Q: Which surface of the target does the binder cover?

A: Mostly strands and the loops beside them, where aromatic and other nonpolar side chains lie among charged ones. The target is a ubiquitin-like domain-containing protein from Blepharisma stoltei, possibly just one domain of it.

Q: The target's sequence is: MASVCFIFPNSSQKLEAEISGELTIRSVKQDLLSKRWPQDQISREKVDSLRFFCMGKELQDDQKLRDYSLPDTNVPIPIHVHIIKTSITRPESHGDGKWCCSCQMF

The starting design, a 72-residue minibinder, is: NRKEQRFRKETKDYIIYIAVNQEDGILYIFADAMNKKTGEFVAHYYEEIKYKPEVTITIAGYSITLPIKKAN

Predicted starting complex, target first:
Amino acid sequence: MASVCFIFPNSSQKLEAEISGELTIRSVKQDLLSKRWPQDQISREKVDSLRFFCMGKELQDDQKLRDYSLPDTNVPIPIHVHIIKTSITRPESHGDGKWCCSCQMF
Amino acid sequence: NRKEQRFRKETKDYIIYIAVNQEDGILYIFADAMNKKTGEFVAHYYEEIKYKPEVTITIAGYSITLPIKKAN
């Protein structure tokens, strides 16, 4: 078991968890989304994928947490959670007087 | 157009780990400061900005200037 601290962008919230080192990073991401997703983050339905950054490196989906040489300490290891949003929930019609696609340009 | 750069800065009291991920002209900067004596992570940093060839971050009371290579 490894003690980790998930750090979310644009939030002061941290999520501490104990995660099996035998899990793949992909499985950890799925667990975070399905069981531990913070209420103050964007809706999980708007999440396309997650990227994890820890101690200056990106954690790869096909590797196990224990495959990284993480410090064996009593303190949680920080994992930055970078959220890749779905392409967008674009309006089906652009001609309805909405400018949602243009608003993200400011 | 993705590029990753890793930086590590050692100060008297801390080791600061920095990841800069560049995607489509946007920089995503992640940093952690670890107390060298205790192994405790005492600060973190996140920033999302348009590409610049130099970026300054502040973490654990230190200002660090990072040279950023452009993704091509």

How do they meet?

A: Four binder strands and a loop lie against the target, covering Phe53, His80 and His82, with Arg51 to one side and Met55 and Pro78 to another. All structures and binding effects here are computed estimates, still needing confirmation by experiment.

Q: The binder's Phe30, on its third strand, rests against the target's Phe53, His80 and His82. Is the Phe30→Tyr variant a stronger binder than the starting design, or a weaker one?

A: A weaker one, by prediction. Tyrosine keeps those contacts and adds a hydrogen bond to His82, so the contacts alone don't explain the loss. Perhaps burying a hydroxyl costs more than the bond repays.

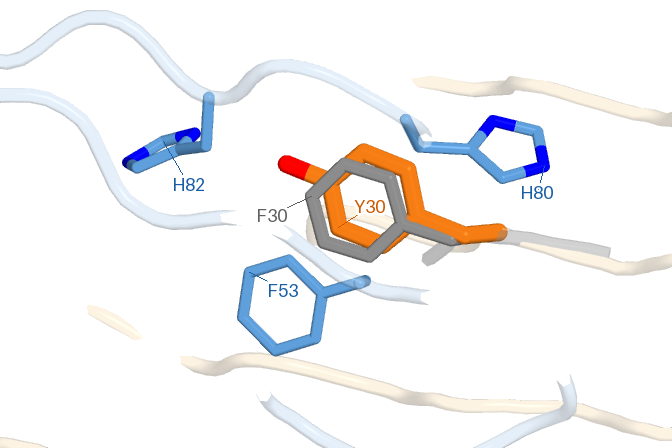
Phe30→Tyr beside the target's Phe53, His80 and His82, with the old side chain gray, the new one orange and target residues blue. In every panel, a dashed line is a polar contact in that particular model; the text goes by what most predictions agree on, which may be fewer bonds.

Q: On the same strand, Asp32 touches the target's Pro78 and hydrogen-bonds to its His80. If Asp32→Met were built, would it beat the running best?

A: Probably not; it is expected to fall short. No reliable binding arrangement emerges. Methionine cannot replace the carboxylate's hydrogen bond, which may help position the strand.

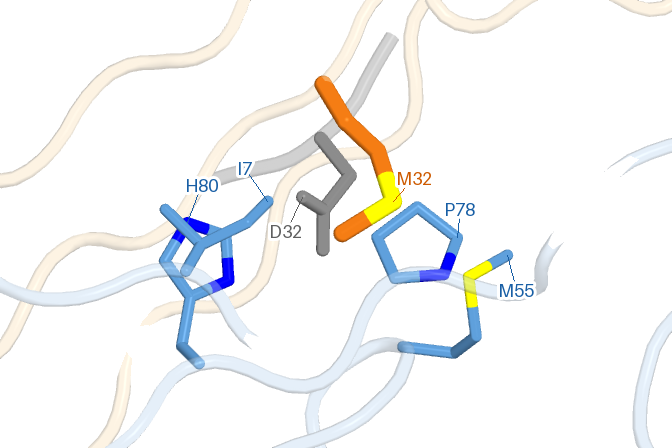
Asp32→Met with the target's Ile7, Met55, Pro78 and His80.

Q: Phe30→Thr, replacing the ring against the target's Phe53, His80 and His82: good idea or bad idea?

A: Bad idea; predicted binding drops, and the binder's placement becomes uncertain. A short, polar side chain probably cannot span that patch.

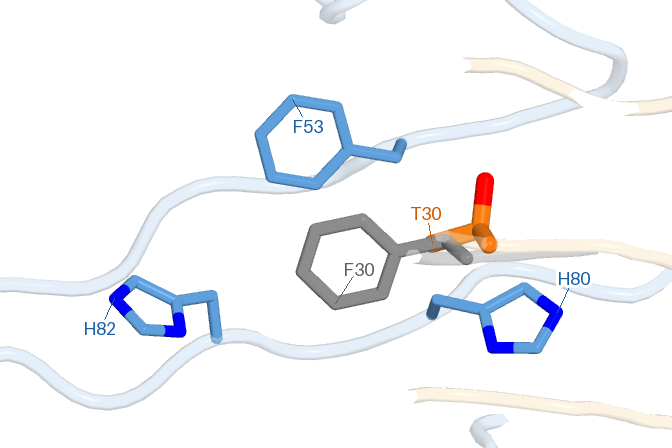
Phe30→Thr with the target's Phe53, His80 and His82.

Q: Glu23, on the binder's second strand, forms a salt bridge with the target's Arg51. Rate Glu23→Asp for binding.

A: Neutral, most likely, with no real change predicted, so Glu23 stays. The shorter aspartate only grazes Arg51, suggesting that this salt bridge contributes little.

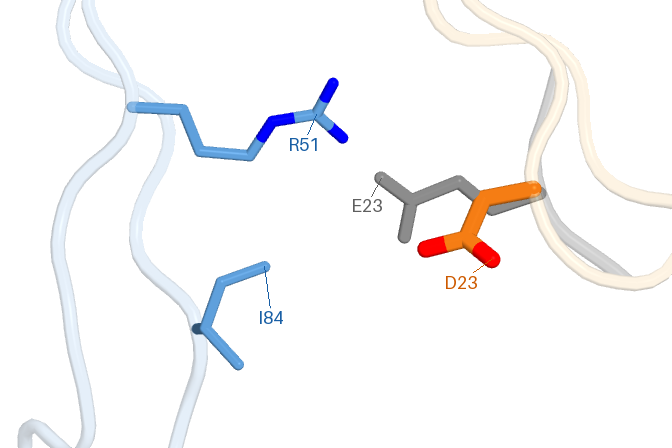
Glu23→Asp with the target's Arg51 and Ile84.

Q: Tyr46, on the fourth strand, leans on the target's Pro9. Does Tyr46→Met make a stronger binder or a weaker one?

A: A weaker one in the model. Methionine touches Pro9 and also His80, but the binder shifts position. A flat aromatic ring may seat against proline better than a flexible chain does.

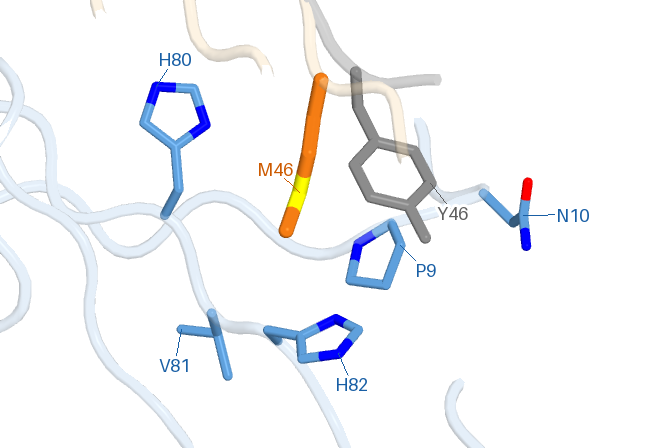
Tyr46→Met with the target's Pro9, Asn10, His80, Val81 and His82.

Q: Tyr28, on the third strand, lies against the target's His82. Would Tyr28→Phe beat the running best?

A: Probably not; they are predicted to be even, and Tyr28 stays. Phenylalanine keeps the His82 contact, so the hydroxyl appears dispensable.

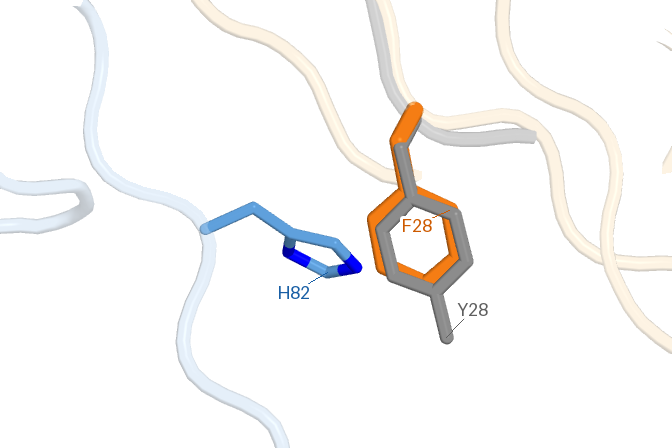
Tyr28→Phe with the target's His82.

Q: Glu4, on the first strand, makes a salt bridge with the target's Arg51 and sits near its Glu58. Is Glu4→Leu a good idea or a bad one?

A: A good idea; predicted affinity rises, and this becomes the running best. Leucine settles against the target's Phe53, and the binder's His44 gains contact with the target's Pro78. Nonpolar contact and relief from Glu58's repulsion probably outweigh the lost salt bridge.

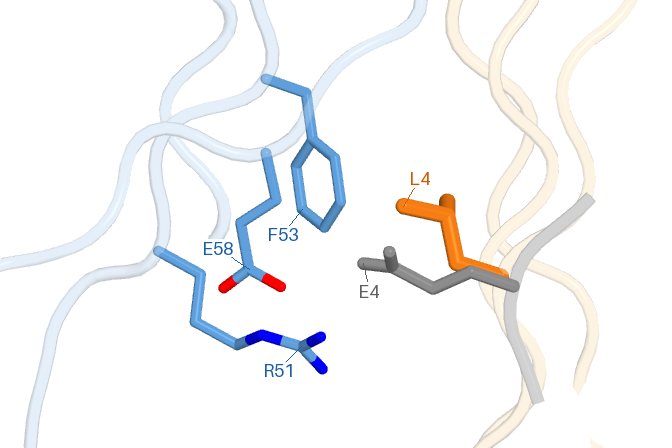
Glu4→Leu with the target's Arg51, Phe53 and Glu58.

Q: On the second strand, Ile18 brushes the target's Gly56, while Asn21 hydrogen-bonds to its Arg51 and touches its Phe53. Rate Ile18→Lys together with Asn21→Gly.

A: Very harmful, by prediction, with no dependable placement on the target. Glycine gives up Asn21's side-chain contacts and may loosen the strand, while lysine could disturb the fold. Their effects cannot be separated.

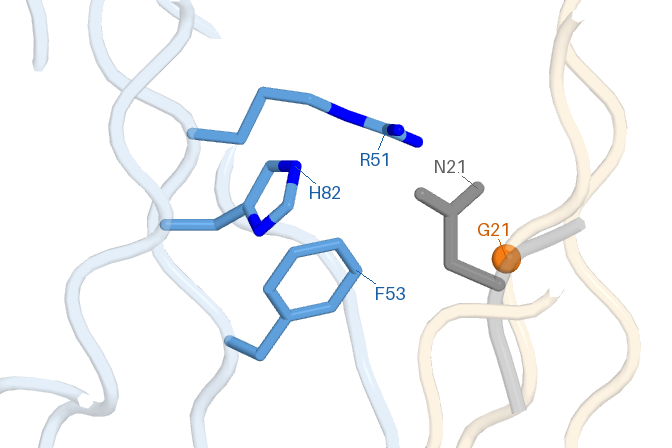
Asn21→Gly with the target's Arg51, Phe53 and His82.

Q: With Leu4 in place, Glu23 still pairs with the target's Arg51. Is Glu23→Asp now stronger than the running best, or weaker?

A: Neither; it is modelled to bind equivalently, and Glu23 remains. Aspartate again scarcely reaches Arg51, apparently at little cost.

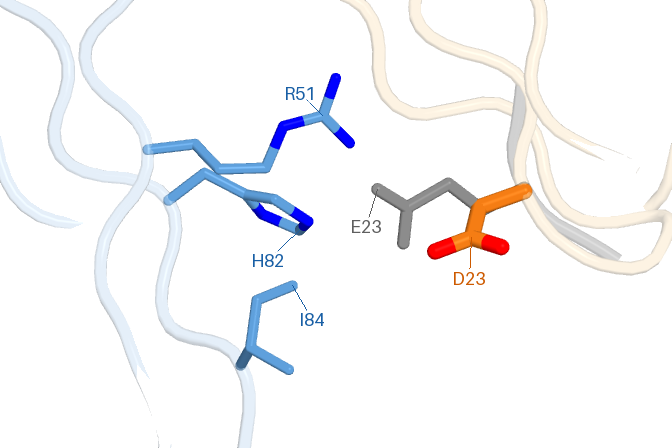
Glu23→Asp with the target's Arg51, His82 and Ile84.

Q: In the binder's loop, Glu40 skims the target's Val75, and Phe41 nestles against its Met55 and Pro78. Would Glu40→Trp with Phe41→His beat the running best?

A: Probably not; it is predicted to fall far short. Trp40 meets the target's Val75 and Pro76. His41 keeps Pro78 and makes a backbone hydrogen bond with the target's Lys14, but loses Met55. The binder shifts, and its Arg6 and Ala19 leave the target's Gly56 as Leu4 and Asn21 reach it. Losing the nonpolar ring beside Met55 may be the cause, though tryptophan's bulk could also be responsible.

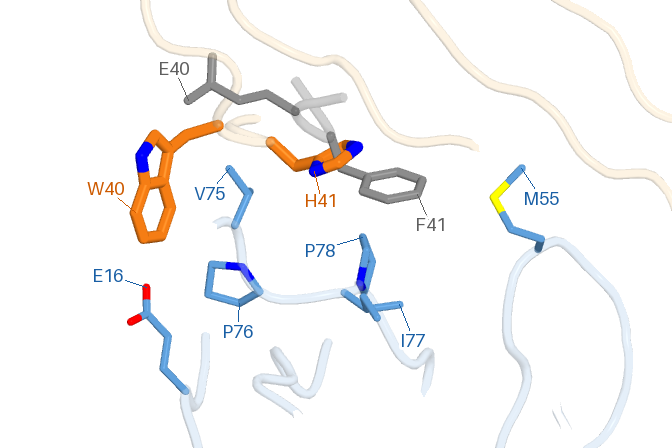
Glu40→Trp and Phe41→His with the target's Glu16, Met55, Val75, Pro76, Ile77 and Pro78.

Q: Phe30→Ala, where the ring meets the target's Phe53, His80 and His82: good or bad for binding?

A: Bad; computed binding drops sharply, and no trustworthy complex emerges. A methyl group probably leaves a hollow where the ring sat.

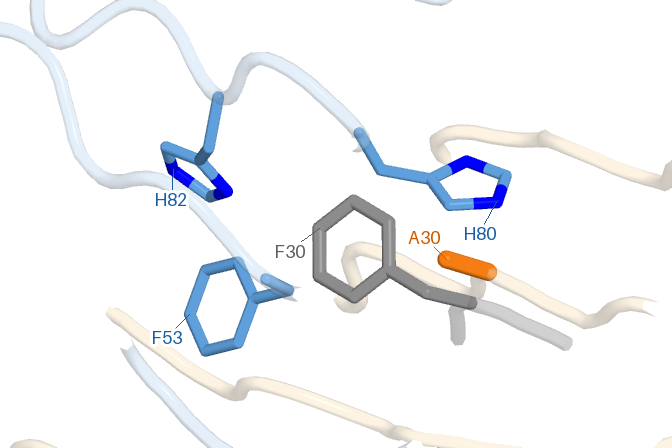
Phe30→Ala with the target's Phe53, His80 and His82.

Q: On the first strand, Arg2 lies against the target's similarly charged Arg51, and Lys3 has no consistent target contact. Rate Arg2→Tyr with Lys3→Leu.

A: Beneficial, by prediction, so both mutations join the running best. Tyr2 rests against Arg51 and hydrogen-bonds to it and the target's Glu58, while the binder's Glu23 gains a hydrogen bond to the target's His82. Leu3 makes no lasting contact. Relieving repulsion from Arg51 is a plausible reason, but neither mutation is tested alone.

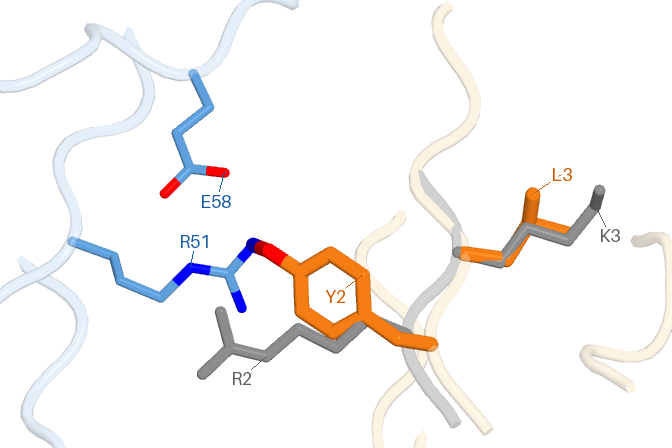
Arg2→Tyr and Lys3→Leu with the target's Arg51 and Glu58.

Q: Ile18 lightly touches the target's Gly56, and Phe30 covers its Phe53, His80 and His82. Is Ile18→Thr with Phe30→Met a stronger binder or a weaker one?

A: The prediction is a weaker one. Thr18 remains marginal at Gly56, while Met30 keeps Phe53 and His80 but loses His82. That missing contact may matter, though this pair alone cannot show it.

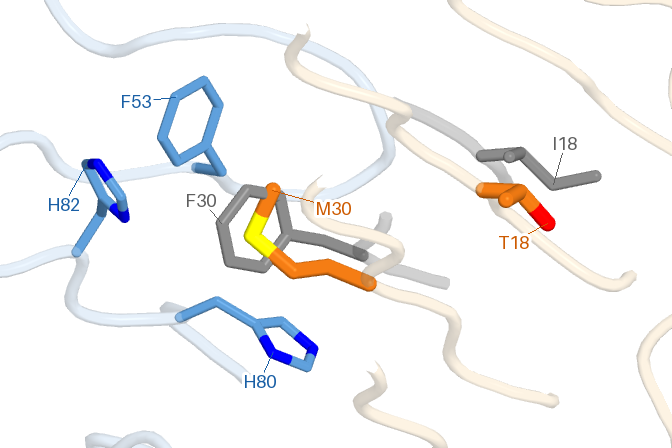
Phe30→Met and Ile18→Thr with the target's Phe53, His80 and His82.

Q: Would Ile18→Thr alone, at that faint contact with the target's Gly56, beat the running best?

A: Probably not; they are expected to be even, so Ile18 stays. Threonine hardly meets Gly56 either. This points to Met30 as the likely source of the pair's loss.

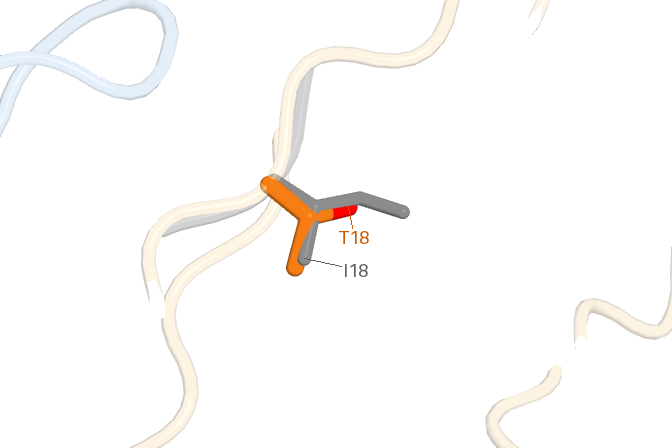
Ile18→Thr, with no target residue near enough to be drawn.

Q: In the current running best, Phe30 still contacts the target's Phe53, His80 and His82. Is Phe30→Tyr a good idea or a bad one here?

A: A bad one; predicted binding drops. Tyrosine hydrogen-bonds to His82 but no longer lies snugly against it, keeping Phe53 and His80. The site seems to prefer a ring without a hydroxyl.

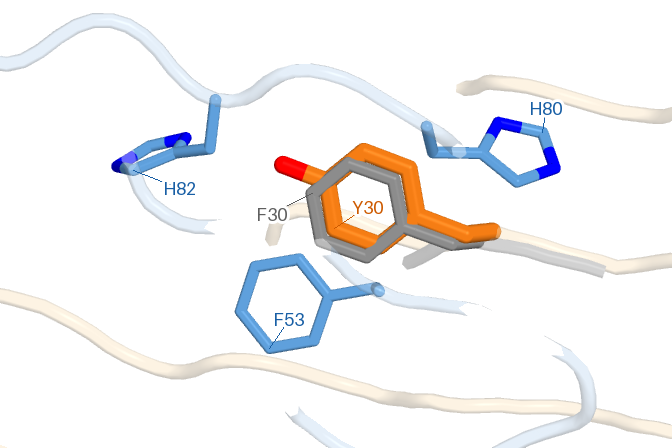
Phe30→Tyr with the target's Phe53, His80 and His82.

Q: Asn21 hydrogen-bonds to the target's Arg51 and touches its Phe53. Rate Asn21→Asp.

A: Beneficial in the prediction, and it becomes the running best. Aspartate keeps the Phe53 contact and forms a salt bridge with Arg51, while the binder's Ala31 gains a backbone hydrogen bond to the target's His80. Adding a complementary charge with almost no change in shape likely explains the gain.

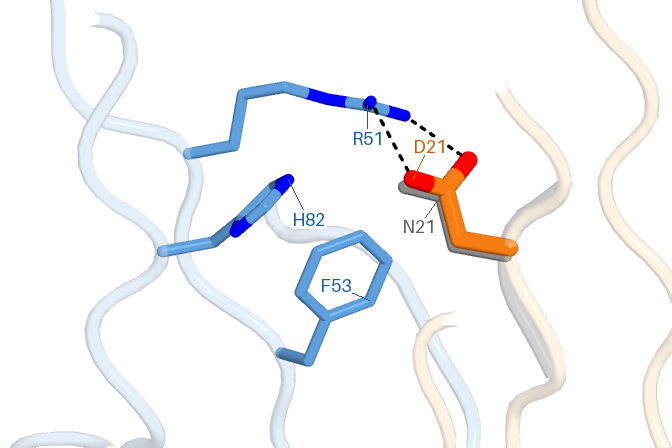
Asn21→Asp with the target's Arg51, Phe53 and His82.

Q: With Asp21 in place, Tyr28 still lies against the target's His82. Does Tyr28→Phe bind more strongly or more weakly?

A: Neither; predicted binding is equivalent, and Tyr28 is kept. Phenylalanine preserves the His82 contact, so either ring seems to serve.

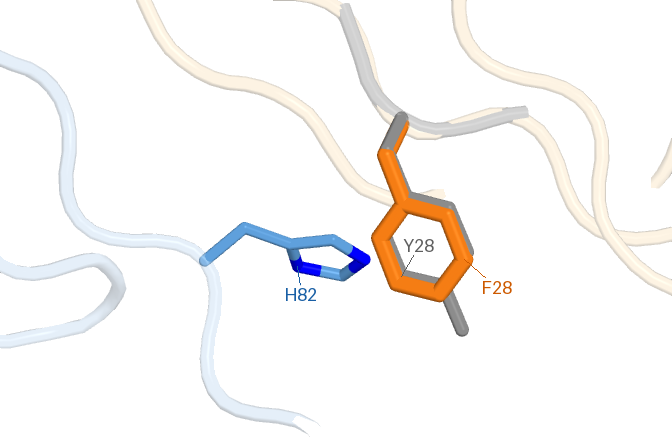
Tyr28→Phe with the target's His82.

Q: Which design is best overall?

A: The one carrying Arg2→Tyr, Lys3→Leu, Glu4→Leu and Asn21→Asp. It is predicted to bind far better than the starting design, with a confidently modelled interface.

Its sequence is: NYLLQRFRKETKDYIIYIAVDQEDGILYIFADAMNKKTGEFVAHYYEEIKYKPEVTITIAGYSITLPIKKAN

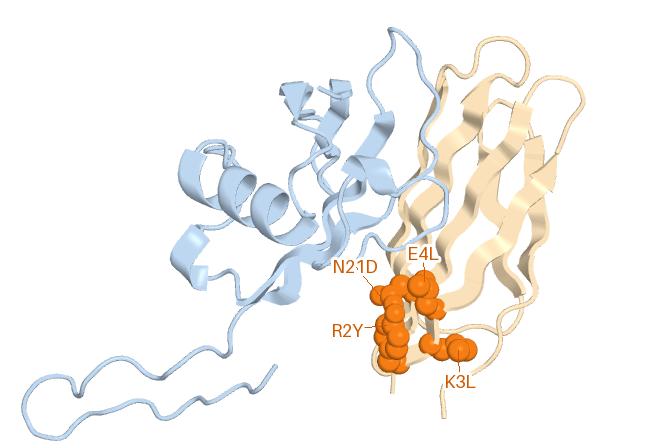
The final complex, with the target pale blue, the binder pale orange and side chains that differ from the start as orange spheres.

Q: What does this target want from a binder?

A: The predictions favor phenylalanine at binder position 30, across the target's Phe53, His80 and His82. Smaller residues, methionine and tyrosine all fare worse. They also favor Asp32 over methionine beside the target's His80, and Tyr46 over methionine against its Pro9. The binder's Glu40 and Phe41 loop, over the target's Val75, Met55 and Pro78, does better than the tryptophan and histidine pair.

Around the target's Arg51, the placement of charge seems to matter. Aspartate at binder position 21 is favored, yet position 4, near the target's Glu58, does better with leucine reaching Phe53. Tyr2 and Leu3 are favored as a pair over arginine and lysine, although Tyr2 is not among the final design's main contacts. Binder position 23 accepts either acid, 28 takes tyrosine or phenylalanine, and 18 tolerates threonine.

The predictions argue against shrinking the ring at position 30, combining Lys18 with Gly21, and setting like charges beside the target's Arg51 or Glu58. They also show that an added hydrogen bond or contact does not always raise predicted affinity.